# Mutational analysis of a minibinder against a UbiC transcription regulator-associated domain

The target was a UbiC transcription regulator-associated domain-containing protein from Micrococcaceae.

Target sequence: MIRHEVVKATNLLARELRLERGEEILYLQRLHSADSAPVAVEEMYVALRRTPGLLEGPPSARIEKHLDERCGVSLNRSLEQIEAVTATLMQERMLNLSSGAALLQIVRHQFSGEDVVVFSGTFYRPEAFPIRLDLRRQ

Starting binder sequence: LKINFGENKIEAMEKAIAEFEQLLREGKLSKKDEAFARYIIKAFKAFIKTPEGKELKKEEEERKQ

Modelled complex:
Amino acid sequence: MIRHEVVKATNLLARELRLERGEEILYLQRLHSADSAPVAVEEMYVALRRTPGLLEGPPSARIEKHLDERCGVSLNRSLEQIEAVTATLMQERMLNLSSGAALLQIVRHQFSGEDVVVFSGTFYRPEAFPIRLDLRRQ
Amino acid sequence: LKINFGENKIEAMEKAIAEFEQLLREGKLSKKDEAFARYIIKAFKAFIKTPEGKELKKEEEERKQ
């Protein structure tokens, strides 16, 4: 929804995606809104080695649909971690928050079989959290 | 305070509720952590009661069979 970019995996991203450092990944940033107000920012990292065909069309906010339709990849398991964090300056601007605002961070690893396909972090305004809590769907 | 979810998401939520309620009773949490704990307890209890939460709990219990 906001932007996308192909980048090279850092040490952290390579570990989280079970790739080698320097392998290409698709970065996506999505802004989620309720009633025209921003409520969450999502940063996703997709392992391109495991999704051949994904870039045959432009990436979009419907990346899960593209994984299925372009690559035949079904995300059938996920692992999540939730914690409270302090918003960064960029998150404050993107979500119209006061300085030092608290957010709920959900870190997810999404799998197809045994392969990690997506690693993501979503930062929610606390009041929006239950709207996005659908752990079984991805 | 962190909450880790594996394959048994509802179990993790129920465990977090119990742990956070205990921590609140002990009264040793910072104001920030107390607010987080209270919010999480409310949110997880609400989710468990939704149709989505009930379906997920059923799936997790069947997996343990």

All structures and effects on binding described here came from predicting each complex and scoring its interface, and none was measured.

## Helix side chains and the loop after the strand

The first mutant, M13L, scored below the starting design, which remained the parent. Met13, in the binder's first helix, had packed against target Leu133, whereas the mutant could not be placed reliably on the target. Leucine is also hydrophobic, but it is shorter and branched, so the contact may have depended on methionine's reach and flexibility.

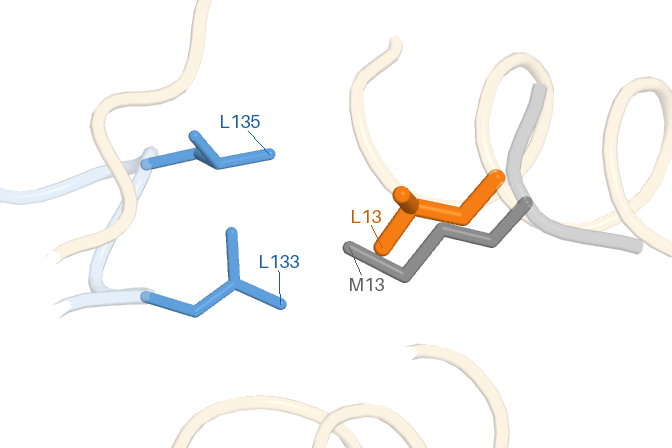
M13L overlaid on the parent's pose, with the old side chain in gray, the new one in orange, and target Leu133 and Leu135 in blue. Each close-up shows one of several predicted models, with close polar atoms joined by dashes; the discussion ignores those that don't recur across predictions.

With E7F+F36M, computed binding went down. In the parent, loop residue Glu7 only grazed target Arg77 and Ser78, while Phe36 in the second helix lay against target Glu83, Ala84 and Leu104. The mutant's binding mode was uncertain. Either the loss of an aromatic surface or the loss of an acid near an arginine could have been responsible.

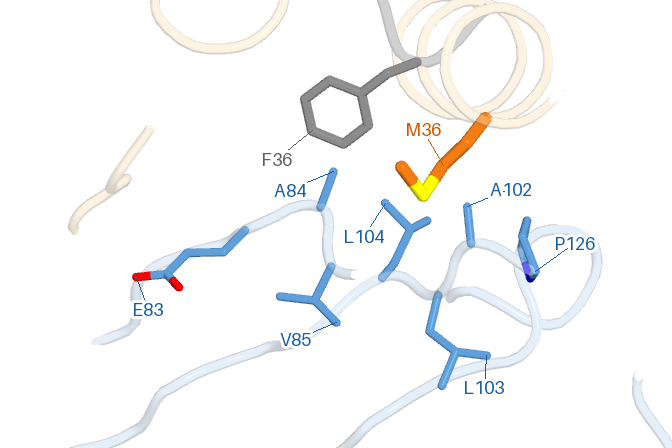
The F36M mutation, with target residues including Glu83, Ala84 and Leu104.

F44D also scored below the parent. Phe44, in the second helix, had rested on target Ile82 and Phe129, and no dependable complex emerged with aspartate in its place. Burying a charge against nonpolar side chains is costly, which probably explained the decline.

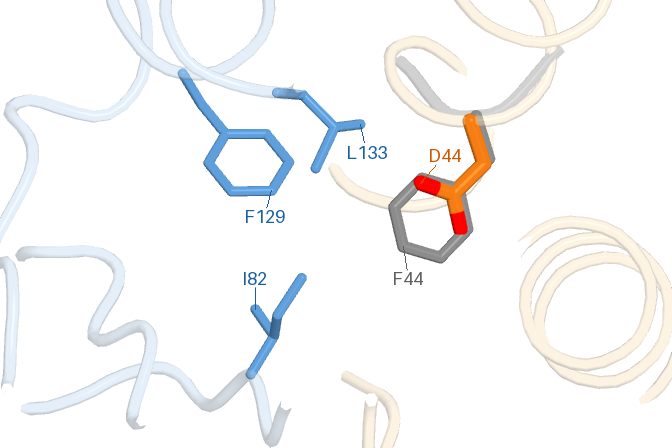
F44D superimposed on the parent's pose, near target Ile82, Phe129 and Leu133.

## Charged positions around the interface

The K9N mutation lowered computed binding. From the first helix, Lys9 had formed a salt bridge with target Glu80 and a hydrogen bond to the backbone of target Ser78. The mutant's contacts could not be assigned, but a short, neutral asparagine cannot form the salt bridge and might not have reached the backbone.

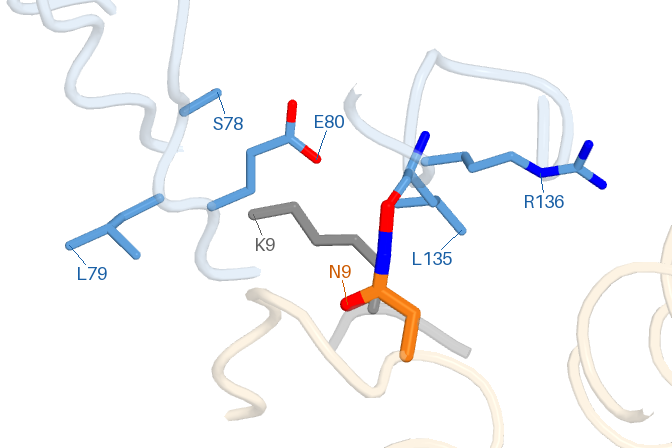
K9N and the target segment from Ser78 to Glu80.

Computed binding fell with K2S as well. Lys2, just ahead of the binder's strand, had lain against target Glu83, and the serine mutant had no well-defined position on the target. Serine presumably offered too little surface for this contact, and it lacked a positive charge to complement the glutamate.

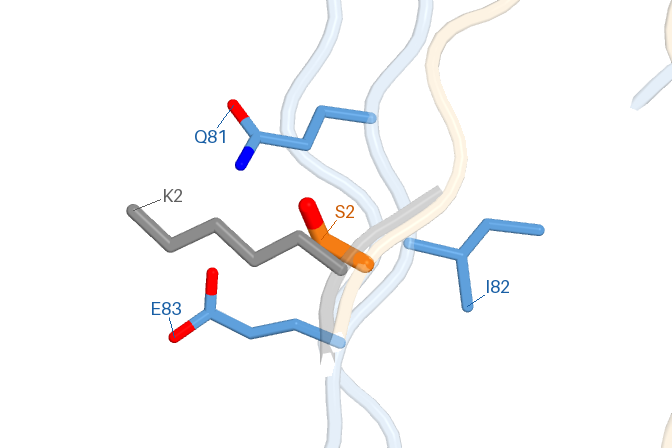
K2S beside target Gln81, Ile82 and Glu83.

E59S scored below the parent, which was still the starting design. Glu59, in the third helix, had made only glancing contact with target Arg136, and the mutant complex was not predicted with confidence. A weak attraction between the charges may have been lost, but so marginal a contact did not readily explain the result.

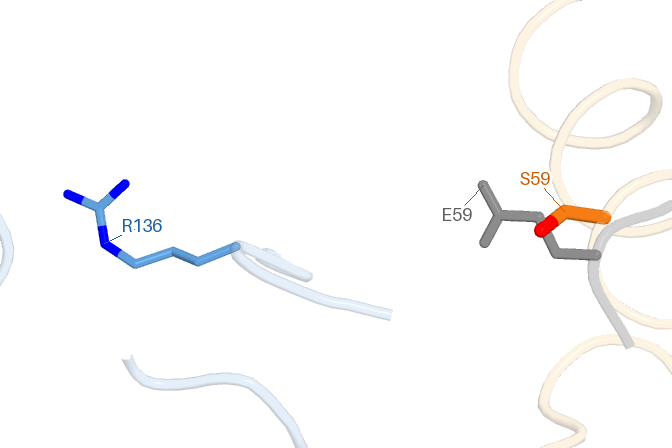
E59S shown with target Arg136.

## The paired strand and the adjoining helix

F5L raised computed binding, and this mutant became the parent. Phe5, in the binder's strand, had shared a backbone hydrogen bond with target Glu80 and packed against Glu80, Ile82 and Leu135. Leu5 kept all of these interactions except the one with Leu135, which gained a contact with binder Phe47. The smaller side chain may have let the second helix settle closer to the target.

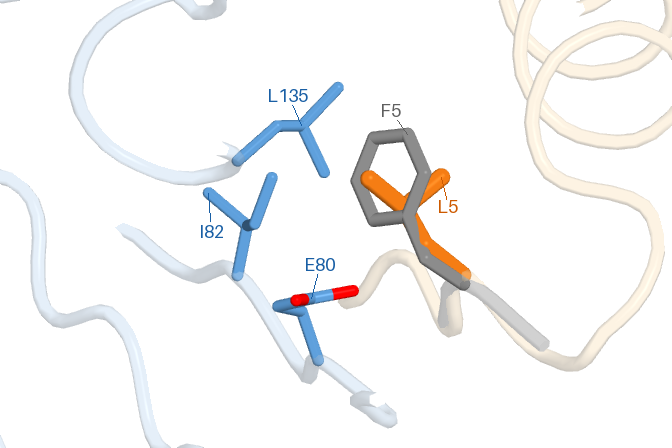
F5L among target Glu80, Ile82 and Leu135.

At the same position, L5H scored far below the new parent. Leu5 had paired with the backbone of target Glu80 and touched both Glu80 and Ile82, but the histidine mutant gave no trustworthy arrangement. Since histidine can make the same backbone bond, the likelier cause was its rigid, polar ring in a site suited to an aliphatic group.

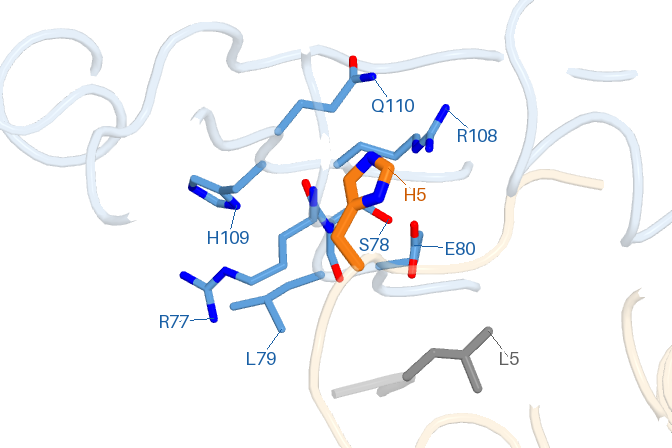
L5H laid onto the parent's pose, with target residues including Ser78, Leu79 and Glu80.

Computed binding went up with I3V, which was carried forward. Both isoleucine and valine at this strand position formed a backbone hydrogen bond with target Ile82. Elsewhere, binder Lys9 gained a hydrogen bond to target Ser78, and binder Leu5 lost its packing against Ile82. Valine suits a strand, and its smaller size may have allowed the pairing to shift, although the contacts at position 3 itself did not explain the gain.

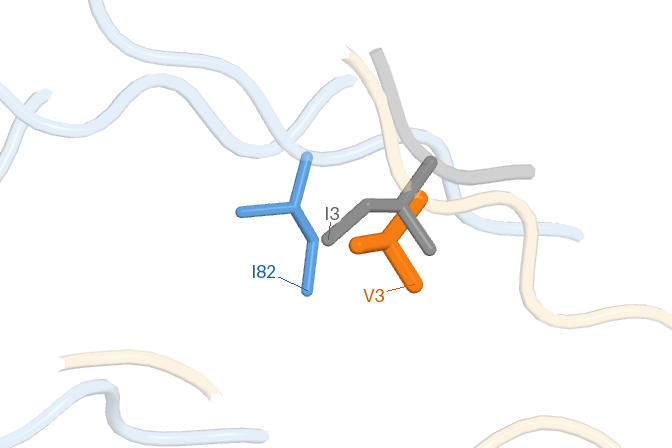
I3V next to target Ile82.

K9F sent computed binding sharply down. In this parent, Lys9 was hydrogen-bonded to both the backbone and side chain of target Ser78, formed a salt bridge with Glu80 and leaned on Leu135. The mutant's placement was unresolved. Phenylalanine could at best have replaced the nonpolar contact, and together with K9N, this suggested that the site needed lysine's charged, hydrogen-bonding tip.

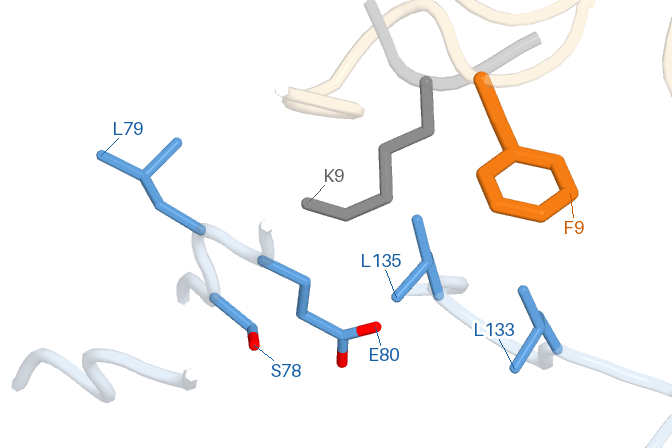
K9F with nearby target residues, including Ser78, Glu80 and Leu135.

## The second helix and the surrounding contacts

The double mutant E7D+Y39M scored above the parent and replaced it. Binder Glu7 had by now formed a salt bridge with target Arg77, which Asp7 preserved while also packing against the arginine. In the second helix, Tyr39 had contacted target Leu104, Pro126, Pro130 and Ile131, with a hydrogen bond to the Ile131 backbone, whereas Met39 retained only Leu104 and Pro126. A closer fit to the arginine or a more adaptable hydrophobic side chain might have helped, but neither mutation was examined alone.

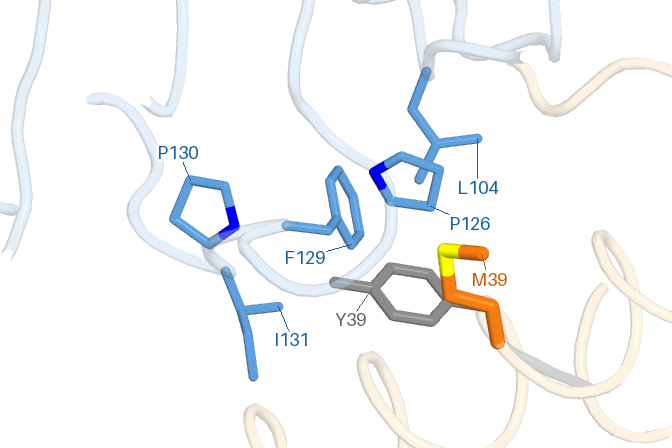
The Y39M mutation, with target Leu104, Pro126, Phe129, Pro130 and Ile131.

A43L+E59N left computed binding essentially unchanged and was not retained. Ala43, in the second helix, had touched target Phe129 and Ile131, while the larger Leu43 touched only Phe129. Binder Glu59 had brushed target Leu135, and Asn59 made no persistent contact. The added bulk brought no evident benefit, although opposing effects of the two mutations could not be excluded.

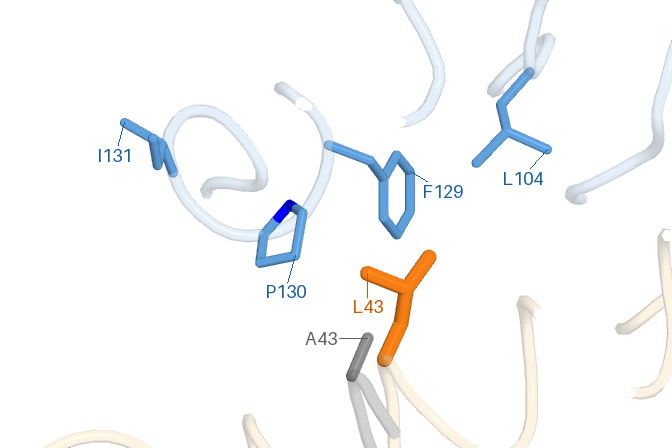
The A43L mutation, with target Leu104, Phe129, Pro130 and Ile131.

K2W+L5R scored far below the parent. Binder Lys2 had packed against target Gln81 and Glu83 and formed a salt bridge with the latter, while Leu5 had paired with and rested on target Glu80. No convincing complex was obtained for the mutant. Tryptophan removed a complementary charge, and arginine introduced a charge at a position that seemed to prefer a nonpolar group. The earlier K2S and L5H mutants made either explanation plausible.

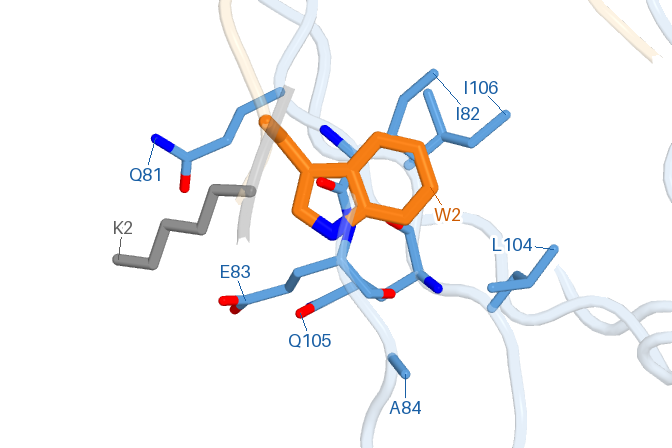
The K2W mutation overlaid on the parent's pose, with target residues including Gln81, Ile82 and Glu83.

With F44L, computed binding rose, and the mutant was adopted as the parent. Binder Phe44 had packed against target Ile82 and Ile131, whereas Leu44 only skimmed Ile82 and Phe129. Other contacts along the second helix were redistributed. Binder Phe36 left target Ile82, Glu83 and Leu104 and gained Val85, while binder Met39 reached target Ala102 and binder Ile40 met target Ala84. The benefit may therefore have come from a reseating of the helix once the ring was removed.

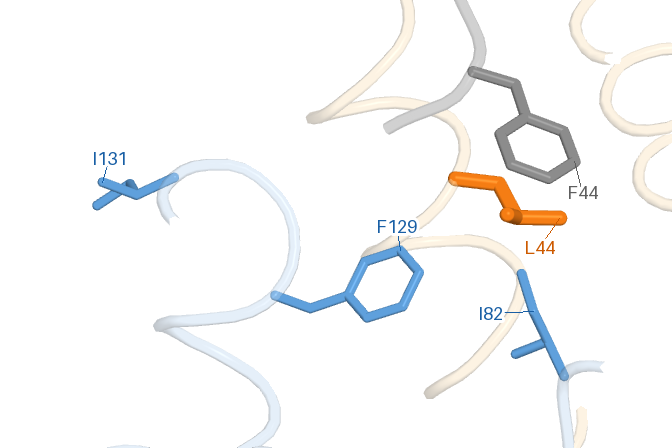
F44L near target Ile82, Phe129 and Ile131.

L44Y caused a large drop in computed binding. Leu44 had sat lightly against target Ile82 and Phe129, and with tyrosine the binder could no longer be positioned with any certainty. Because phenylalanine had been tolerated in earlier parents, ring size was probably only part of the cause. The hydroxyl may also have been poorly accommodated on this nonpolar patch, in keeping with F44D.

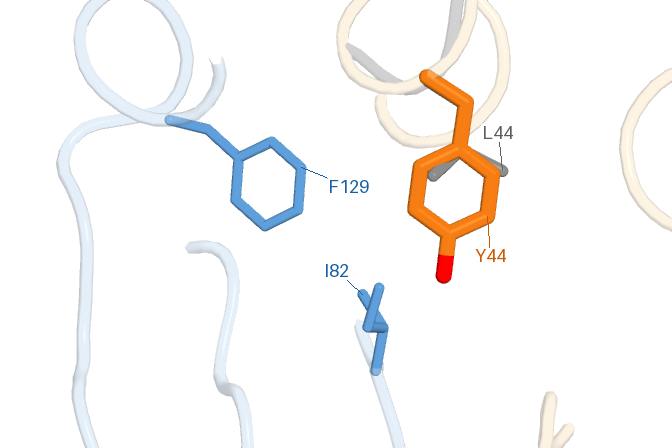
L44Y superimposed on the parent's pose, beside target Ile82 and Phe129.

E55V scored about level with the parent and was not carried forward. Glu55, in the third helix, had formed a salt bridge with target Arg136 in the starting design, but it had no consistent target contact in this parent, and neither did Val55. The position had apparently ceased to contribute to the interface.

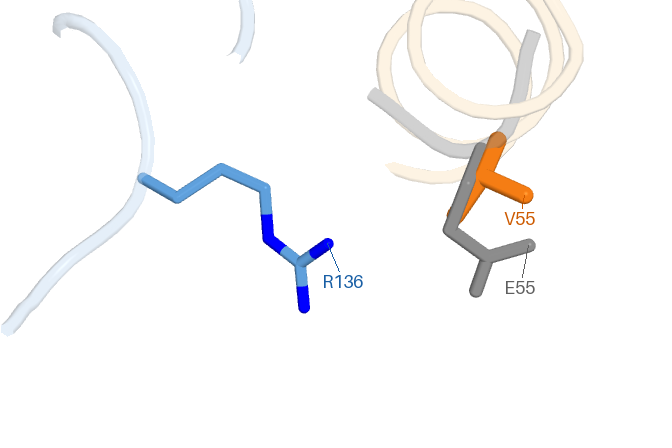
E55V shown with target Arg136.

## The interface as a whole

The best design was I3V+F5L+E7D+Y39M+F44L. It scored far above the starting design, and its interface was predicted with confidence.

Final binder sequence: LKVNLGDNKIEAMEKAIAEFEQLLREGKLSKKDEAFARMIIKALKAFIKTPEGKELKKEEEERKQ

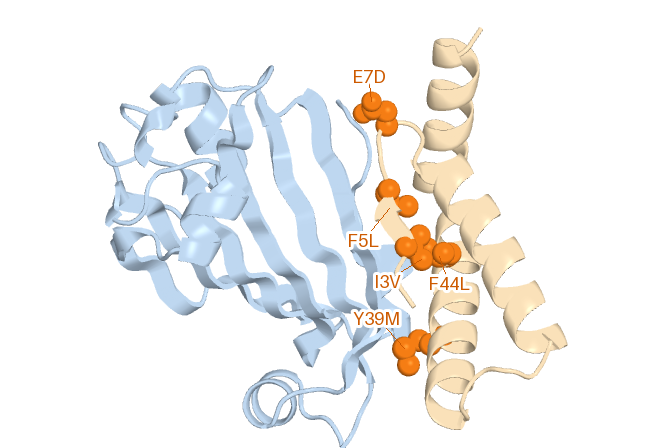
The final complex, with the target in pale blue, the binder in pale orange, and side chains that differ from the start as orange spheres.

The predictions favored a short binder strand paired with the backbone of target Glu80 and Ile82, carrying modest aliphatic side chains at Val3 and Leu5. Between them, Asn4 was hydrogen-bonded to target Gln81. Complementary charges flanked this strand, with Lys2 beside target Glu83, Asp7 against target Arg77, and Lys9 engaging target Ser78 and Glu80. Methionine was preferred to leucine at position 13, although it was not among the final contacts.

Along the second helix, the predictions favored a hydrophobic face. Phe36 and Ile40 covered the region of target Ala84, Met39 met target Ala102, Leu104 and Pro126, and Phe47 lay on target Pro130, Leu133 and Leu135. Alanine sufficed at position 43, and leucine was the best residue tried at position 44. Support for Asp7 and Met39 applied only to the pair, and the roles of Asn4, Ile40 and Phe47 were inferred from contacts alone.

The changes to avoid, as judged by computed binding, were polar, charged or aromatic side chains at positions 5 and 44 and the replacement of Lys2 or Lys9. No mutant involving the third helix offered a predicted gain.